Q: How can a small helical binder hold a site made mostly of loops, where leucines, a proline and a phenylalanine lie among histidines and charged side chains? It has to cover greasy patches while satisfying their polar neighbours. The target is a phosphoesterase from Aneurinibacillus.

Target sequence: MKVIVVSDTHGSVEHLPGILERHSHAAAFHCGDFCYPREQAPEFTYVRGNCDSDMDAPEEKVTELGALRIFQTHGHTYGVKQSAMRLRYRAMEEQANLVLFGHTHEITAIQEDGILYVNPGSLLLPRSYFLPTYALLTIEERGGGVQVEVSFRSPEGKKQPKLERTFILPSAVRN

Starting binder: QDPVEKILYLISRLAEMSKKGKLTEEEKKKFIEDFIKKNGPFSAGNMAEAMKSASPEERKAWDFIIDYLF

Structure prediction before any mutation:
């Protein structure tokens, strides 16, 4: 199973059709600061960022996808530019095993206490030491857990092998 | 006047001021706010374009603006 993660595109949509076509069966998530009509890319599950004026988009969302319980937020409401602590408390409260976020414009793939945190960076405004990126997650269920490979891609889909990471997560618990 | 050149001017000035002496975060924010008041808000597209011409020192100022406003 594959998942597209995009964030902080700030009105730039030129790469989205190519990304969607390249990964045509993937679930697609946008972590906020889209700053563009959502109707123009309806394939994405959206959350509202600090620069969005679309009040109909939720500030956060929980999505269940196979063995994943995904907590999606832009992160600005949790102060992620200053500390990961509030986001981590919220993810634990939601019993998420995967957190998708944005706001910092920095690529992130870190596992803490069984929870994987992914920030795809930005396709338009990456930090000066990063290239424009999105993330592709490859998910395989394995006996007692879930394997997630995180691949950070150029807007054209080029792999960055030195940035690829693989994680094993506990499966989300449901009653 | 070219909006990208205005942004390049701002980041050059911030980089120069930071080199010459201690410039507090509040002083940087005030300089940015005064620039916005005079010249209007930043376009994300123009910010991305300005980055292409930025020196290493100017990239640090650019990152501060992104962190502060975006």
């Amino acid at each position: 199973m594959k998942v597209i993660v995009v964030s902080d595109t700030h009105g730039s949509v030129e790469h989205l059709p190519g990304i969607l076509e390249r990964h045509s069966h993937a679930a697609a998530f946008h972590c906020g600061d889209f700053c563009y009509p959502r109707e123009q890319a309806p394939e994405f599950t959206y959350v509202r960022g600090n620069c969005d004026s679309d009040m109909d988009a939720p500030e956060e969302k929980v999505t269940e996808l196979g063995a994943l319980r995904i907590f999606q937020t832009h992160g600005h409401t949790y102060g992620v530019k200053q500390s990961a602590m509030r986001l981590r408390y919220r993810a634990m409260e939601e019993q998420a095993n995967l957190v998708l976020f944005g706001h910092t414009h920095e690529i992130t793939a870190i596992q803490e206490d069984g929870i994987l945190y992914v920030n795809p960076g930005s396709l338009l405004l990456p930090r000066s030491y990063f290239l424009p990126t999105y993330a592709l997650l490859t998910i395989e269920e394995r006996g007692g857990g879930v394997q997630v490979e995180v691949s950070f891609r150029s807007p054209e889909g080029k792999k960055q092998p030195k940035l690829e990471r693989t994680f094993i997560l506990p499966s989300a618990v449901r009653n | 006047q070219d909006p990208v050149e205005k942004i390049l001017y701002l980041i050059s000035r911030l980089a120069e001021m930071s080199k010459k002496g201690k410039l507090t975060e509040e002083e940087k924010k005030k300089f940015i706010e005064d620039f916005i008041k005079k010249n209007g808000p930043f376009s994300a597209g123009n910010m991305a374009e300005a980055m292409k011409s930025a020196s290493p020192e100017e990239r640090k100022a650019w990152d501060f603006i992104i962190d502060y406003l975006f």

A: The structures and binding outcomes here are all computed, not measured. The binder presents its third and fourth helices and its tail, mainly to the target's His10, Lys81, His105 and the loop from Leu124 to Ser128. Every change is in the binder, and the partners it touches are the target's. Each mutant is compared with the incumbent, the best design so far.

Q: What about methionine 47 to tryptophan and alanine 48 to valine? In helix 3, Met47 grazes Leu125 and Ala48 rests on Leu124.

A: Predicted binding is much weaker. Trp47 leans on Leu125, but Val48 meets Pro132 instead of Leu124, and the binder's Met51 leaves Ser128. The added bulk probably shifts the helix.

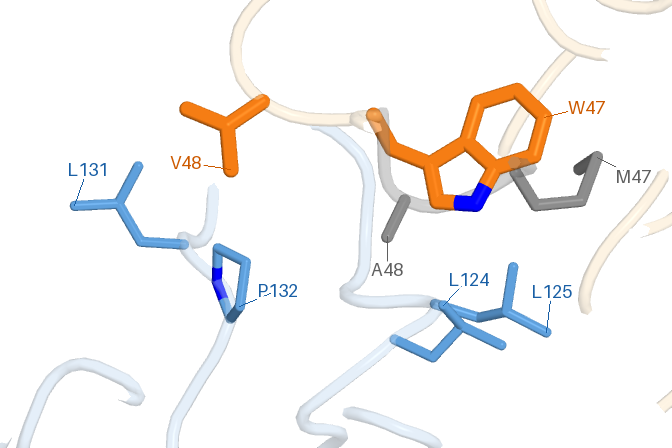
Alanine 48 to valine and methionine 47 to tryptophan near Leu124, Leu125 and Pro132, with the old binder laid onto the new pose, old side chains gray, new ones orange and target residues blue. The close-ups each come from a single predicted structure, whose polar contacts are dashed; only those that persist from model to model count as bonds in the text.

Q: And alanine 44 to valine, tryptophan 62 to methionine, aspartate 63 to valine and phenylalanine 70 to tyrosine? Ala44 brushes His10, Leu124 and Leu125. In helix 4, Trp62 covers Leu125 and Pro126, while Asp63 hydrogen-bonds to Arg127 and Ser128. The tail's Phe70 touches His10 and Leu125, its backbone bonding to Asn50.

A: This mutant is predicted to bind far more weakly. It has no reliable placement, so the cause is unclear.

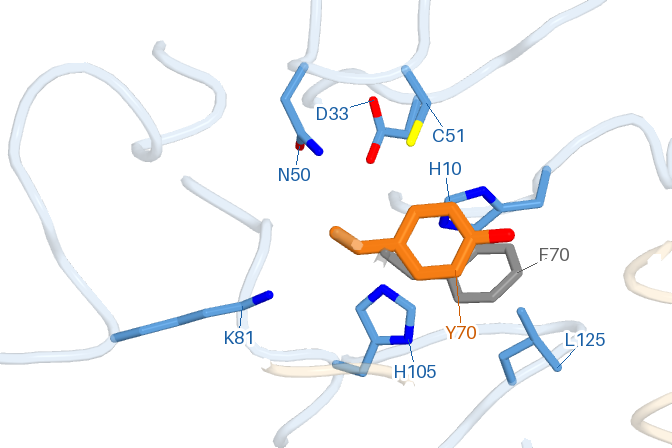
Phenylalanine 70 to tyrosine near His10, Asn50 and Leu125, laid onto the earlier pose.

Q: What of methionine 51 to asparagine with aspartate 63 to tyrosine? Both old residues touch Ser128 from neighbouring helices.

A: Much weaker binding is expected. Asn51 only skims Phe130, and Tyr63 lies against Arg127 and Phe130 without hydrogen bonds. Losing the polar link to this loop may contribute.

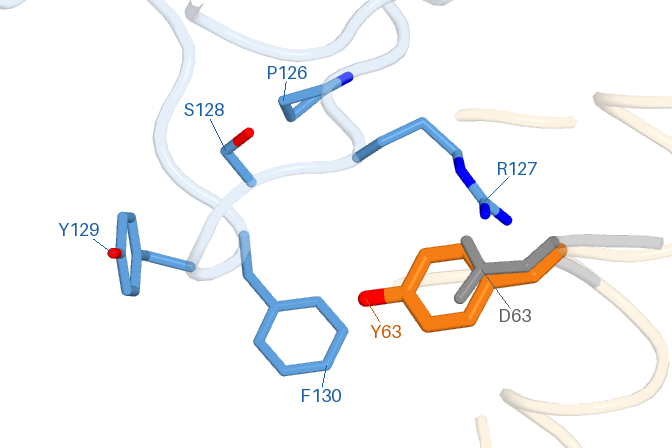
Aspartate 63 to tyrosine beside Arg127, Ser128 and Phe130.

Q: At the same positions, methionine 51 to isoleucine and aspartate 63 to asparagine?

A: The pair is predicted to bind more weakly. Ile51 reaches Phe130, as do the binder's Arg59 and Trp62. Asn63 touches Arg127 but keeps none of aspartate's hydrogen bonds, a loss the new packing apparently fails to offset.

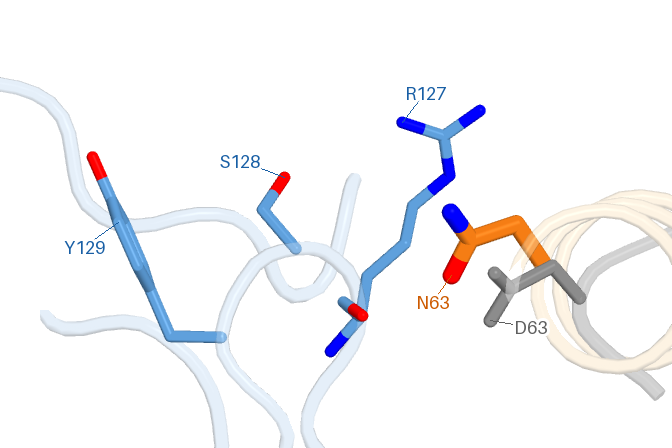
Aspartate 63 to asparagine beside Arg127, Ser128 and Tyr129.

Q: Take alanine 48 to valine, arginine 59 to lysine, isoleucine 66 to methionine and phenylalanine 70 to tyrosine. Ala48 meets Leu124, and Phe70 meets His10 and Leu125. In helix 4, Arg59 touches Ser128, and Ile66 sits against His105 and Leu125.

A: Binding is predicted to be far weaker, and no trustworthy arrangement emerges to show why.

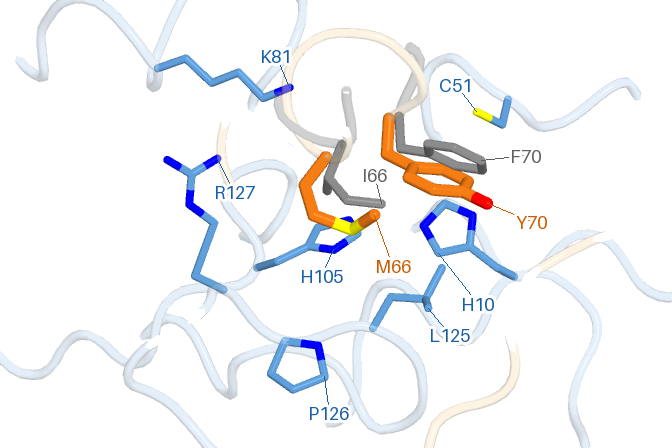
Phenylalanine 70 to tyrosine and isoleucine 66 to methionine near His10, His105 and Leu125.

Q: How about lysine 22 to glycine and glycine 45 to arginine? Lys22 is in a loop with no lasting target contact; Gly45, in helix 3, grazes Leu124.

A: The mutant is predicted to bind more tightly and becomes the incumbent, carrying both changes forward. Arg45 forms a salt bridge with Glu14 and a hydrogen bond to the backbone of Gly11. Its long, positive side chain plausibly explains the gain, though Gly22, still without contacts, may contribute.

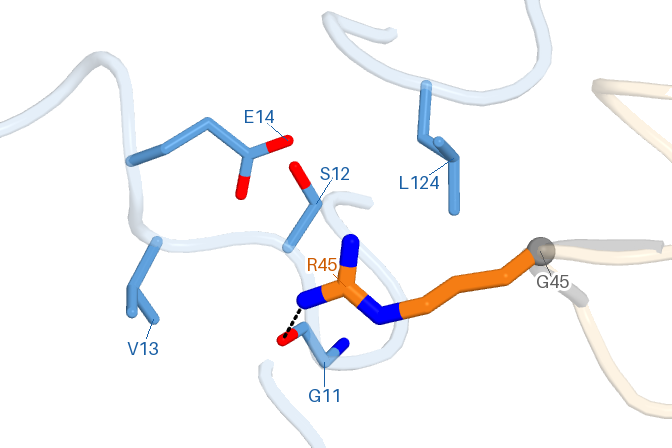
Glycine 45 to arginine near Gly11, Ser12 and Glu14.

Q: Along helix 3, what about alanine 44 to threonine, methionine 47 to glutamine and alanine 48 to leucine? Ala44 now rests on His10, Met47 brushes Leu125, and Ala48 touches Leu124.

A: The prediction is much weaker binding, with no dependable pose. Enlarging both alanines may crowd a close-fitting face.

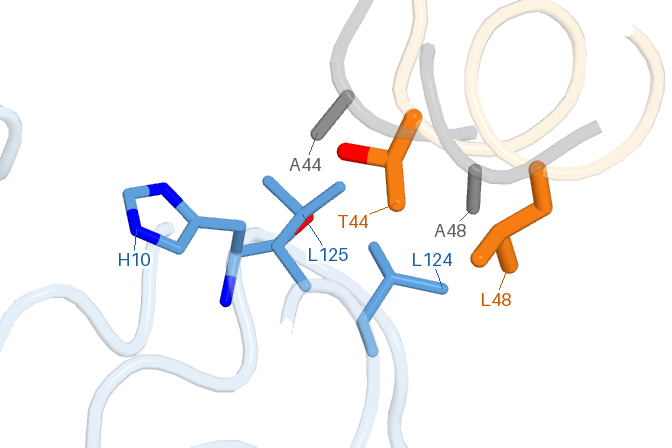
Alanine 44 to threonine and alanine 48 to leucine near His10, Leu124 and Leu125, laid onto the earlier pose.

Q: Consider arginine 59 to phenylalanine and aspartate 67 to threonine. Arg59 touches Ser128. Asp67, in helix 4, forms a salt bridge with Arg127 and a backbone hydrogen bond with Lys81.

A: Together they are predicted to bind more weakly. Phe59 finds Phe130, and Thr67 keeps the Lys81 bond but offers Arg127 only a neutral hydrogen bond. The missing charge is a likely cost, although the binder's Trp62 also leaves Leu125.

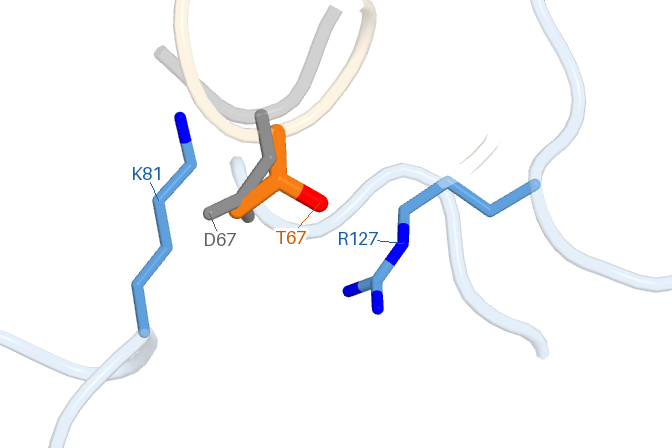
Aspartate 67 to threonine beside Lys81 and Arg127.

Q: What happens with serine 55 to asparagine, tryptophan 62 to tyrosine, leucine 69 to glutamine and phenylalanine 70 to tyrosine? Ser55, in a loop, has no steady partner, and Leu69 skims the target's Cys51. Trp62 and Phe70 both touch Leu125, and Phe70 also His10.

A: Predicted binding is weaker. Asn55 and Gln69 alter little, and Tyr70 adds His105 and a backbone bond to Asn50. However, Tyr62 loses steady contact, and the binder's Arg45 releases Gly11. The smaller ring at 62 may not reach the loop.

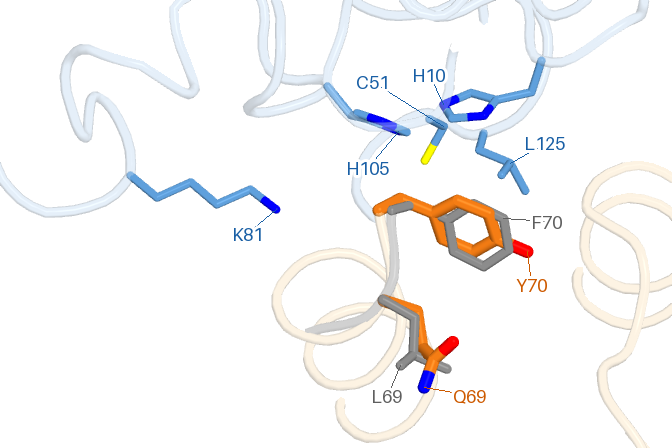
Phenylalanine 70 to tyrosine and leucine 69 to glutamine near the target's His10, Cys51 and His105.

Q: And alanine 44 to leucine with isoleucine 66 to leucine? Ala44 touches His10; Ile66 touches His105 and Leu125.

A: This one is predicted to bind much more weakly. Leu44 adds Leu124 and Leu125, but Leu66 trades its partners for Arg127, and the binder's Arg45 loses Gly11. The new shapes seem to disturb the fit.

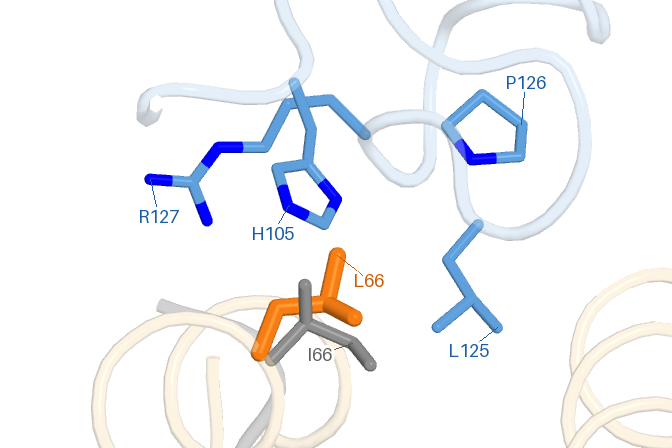
Isoleucine 66 to leucine near His105, Leu125 and Arg127.

Q: What about arginine 45 to tyrosine and phenylalanine 70 to aspartate? Arg45 holds Gly11 and Glu14, while Phe70 covers His10 and Leu125.

A: Far weaker binding is predicted, without a credible pose. Tyrosine cannot form the salt bridge, and aspartate puts charge against a leucine; either could be costly.

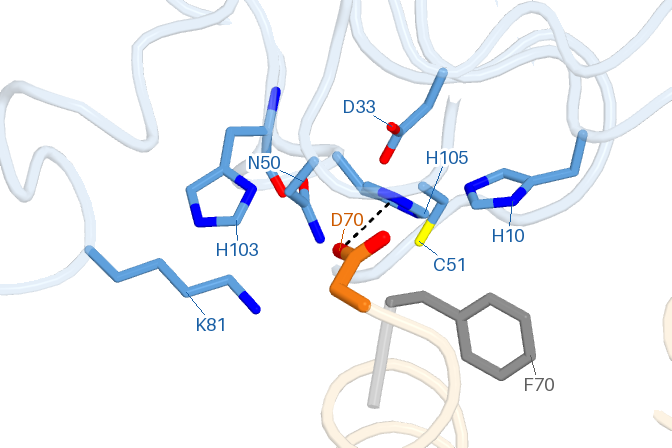
Phenylalanine 70 to aspartate near His10, Asp33 and His105.

Q: Suppose alanine 48 to valine, arginine 59 to tryptophan, aspartate 63 to serine and phenylalanine 70 to tyrosine. Ala48 meets Leu124, Arg59 and Asp63 meet Ser128, and Phe70 meets His10 and Leu125.

A: The combination is predicted to bind much more weakly. Val48 and Tyr70 keep those partners, Trp59 spreads over Arg127, Tyr129 and Phe130, and Ser63 hydrogen-bonds to Arg127. Yet the binder's Ala44 leaves His10 and its Arg45 leaves Gly11, suggesting that helix 3 is displaced, perhaps by the valine.

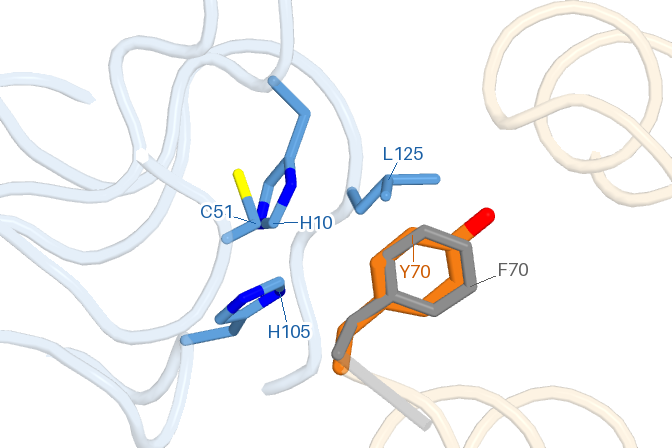
Phenylalanine 70 to tyrosine near His10, His105 and Leu125.

Q: How does aspartate 63 to serine fare with isoleucine 66 to tryptophan? Asp63 bonds to Ser128; Ile66 lies against His105 and Leu125.

A: Binding is expected to be far weaker, and the binder's position is uncertain. Tryptophan may be too large for isoleucine's space.

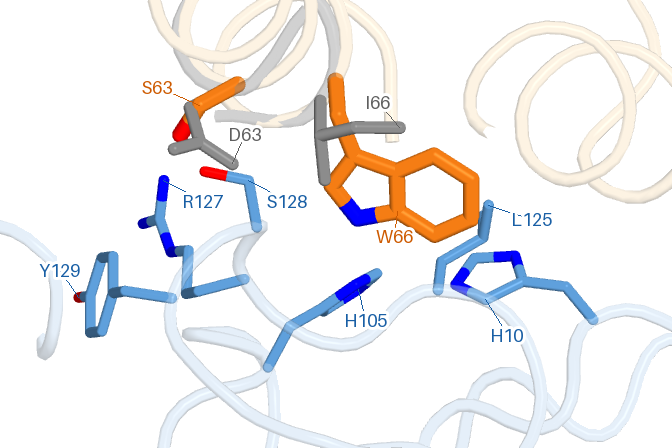
Isoleucine 66 to tryptophan and aspartate 63 to serine near His105, Leu125 and Ser128, laid onto the earlier pose.

Q: What of isoleucine 7 to alanine, serine 53 to glycine, arginine 59 to leucine and aspartate 63 to serine? Ile7, in helix 1, and Ser53, in helix 3, lack steady target contacts. Arg59 and Asp63 engage Ser128.

A: This mutant is predicted to bind more tightly, so all these changes enter the incumbent. Ala7 and Gly53 stay off the interface. Leu59 settles on Phe130, and Ser63 hydrogen-bonds to Arg127 through side chain and backbone. The binder's Met51, Trp62 and Ile66 gain Pro126, Phe130 and Arg127, respectively. Smaller side chains may let the loop nestle closer, though no change is isolated, and Ser63 also appears in mutants predicted to be weaker.

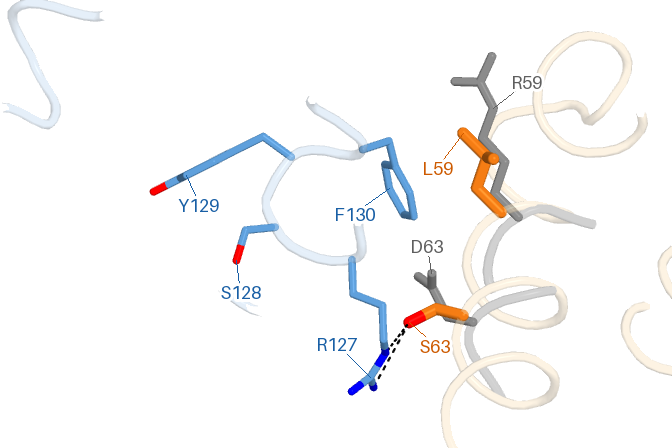
Aspartate 63 to serine and arginine 59 to leucine near Arg127, Ser128 and Phe130.

Q: And aspartate 2 to threonine, leucine 10 to methionine and glutamate 49 to lysine? These lie in the binder's opening loop, helix 1 and helix 3, none in steady contact with the target.

A: Tighter binding is predicted, and this becomes the incumbent. The new residues make no steady contacts either, so the contacts leave the gain unexplained.

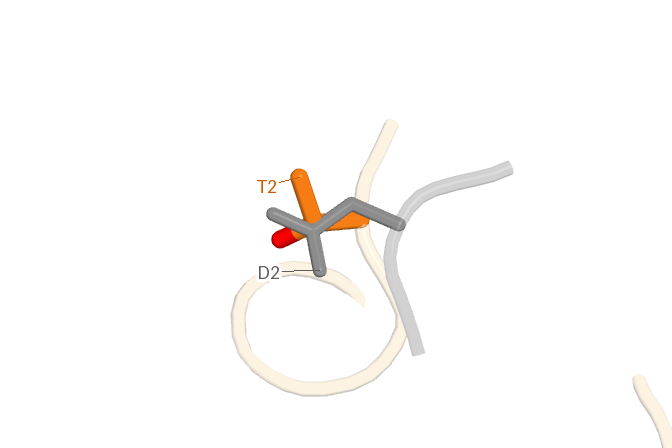
Aspartate 2 to threonine, with no target residue close enough to draw.

Q: What about methionine 47 to threonine, tryptophan 62 to phenylalanine and phenylalanine 70 to aspartate? Met47 grazes Leu125, Trp62 spans Leu125, Pro126 and Phe130, and Phe70 covers His10 and Leu125.

A: It is predicted to bind far more weakly, with no reliable placement. Each change takes nonpolar surface away from Leu125, a plausible cause.

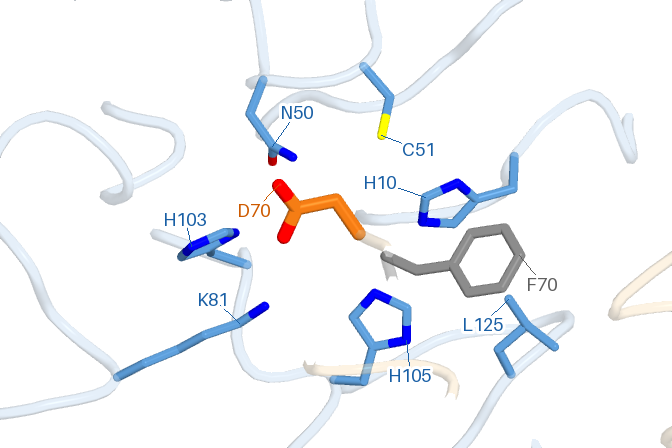
Phenylalanine 70 to aspartate near His10, His105 and Leu125, laid onto the earlier pose.

Q: And alanine 44 to glutamine with phenylalanine 70 to leucine? Both touch His10, and Phe70 also Leu125.

A: Predicted binding is much weaker. Gln44 reaches His10 and Leu125, while Leu70 keeps His10, gains His105 and a backbone bond to Asn50, but loses Leu125. A polar amide may be a poor replacement for the ring beside that leucine.

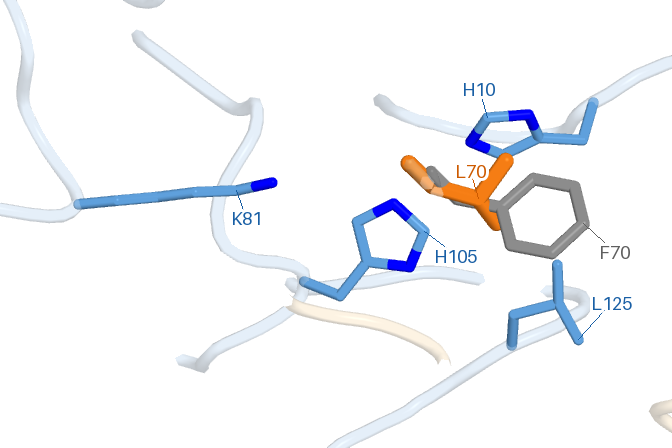
Phenylalanine 70 to leucine near His10, His105 and Leu125.

Q: What about alanine 48 to proline, tryptophan 62 to serine and aspartate 67 to glutamate? Ala48 touches Leu124, Trp62 spans Leu125, Pro126 and Phe130, and Asp67 forms salt bridges with Lys81 and Arg127.

A: The mutant is predicted to bind far more weakly and finds no convincing pose. Proline may distort helix 3, and serine cannot replace tryptophan's broad surface; glutamate's role is unresolved.

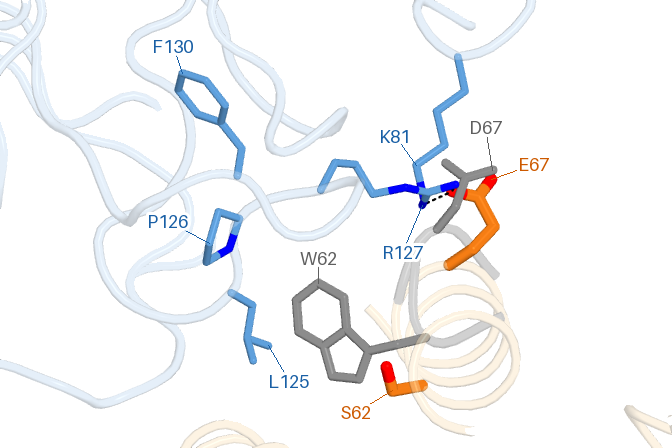
Aspartate 67 to glutamate and tryptophan 62 to serine near Lys81, Leu125 and Arg127.

Q: Which design comes out best?

A: The incumbent carrying Thr2, Ala7, Met10, Gly22, Arg45, Lys49, Gly53, Leu59 and Ser63. It is predicted to bind far more tightly than the start, with a confidently modelled interface.

Final binder: QTPVEKALYMISRLAEMSKKGGLTEEEKKKFIEDFIKKNGPFSARNMAKAMKGASPEELKAWSFIIDYLF

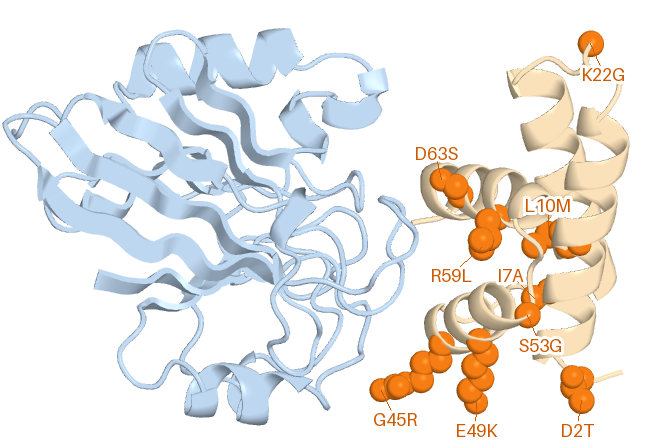
The whole final complex, with the target pale blue, the binder pale orange and side chains that differ from the start as orange spheres.

Q: What does this target want from a binder?

A: The predictions favor small alanines at binder positions 44 and 48, against the target's His10 and Leu124, with Arg45 reaching Gly11 and Glu14. They favor nonpolar cover from the binder's Met51, Leu59, Trp62, Ile66 and Phe70 across the target's Leu125, Pro126, Phe130, His10 and His105. On the polar side, they favor a small hydrogen-bonding Ser63 beside Arg127, accompanied by Leu59, and a negative Asp67 pairing with Lys81 and Arg127.

They disfavor enlarging the alanines, shrinking Trp62, reshaping Ile66, removing the charge at 45 or 67, and replacing Phe70. Because changes always come in groups, these preferences are inferences, and extra contacts at one position often come with lost ones elsewhere.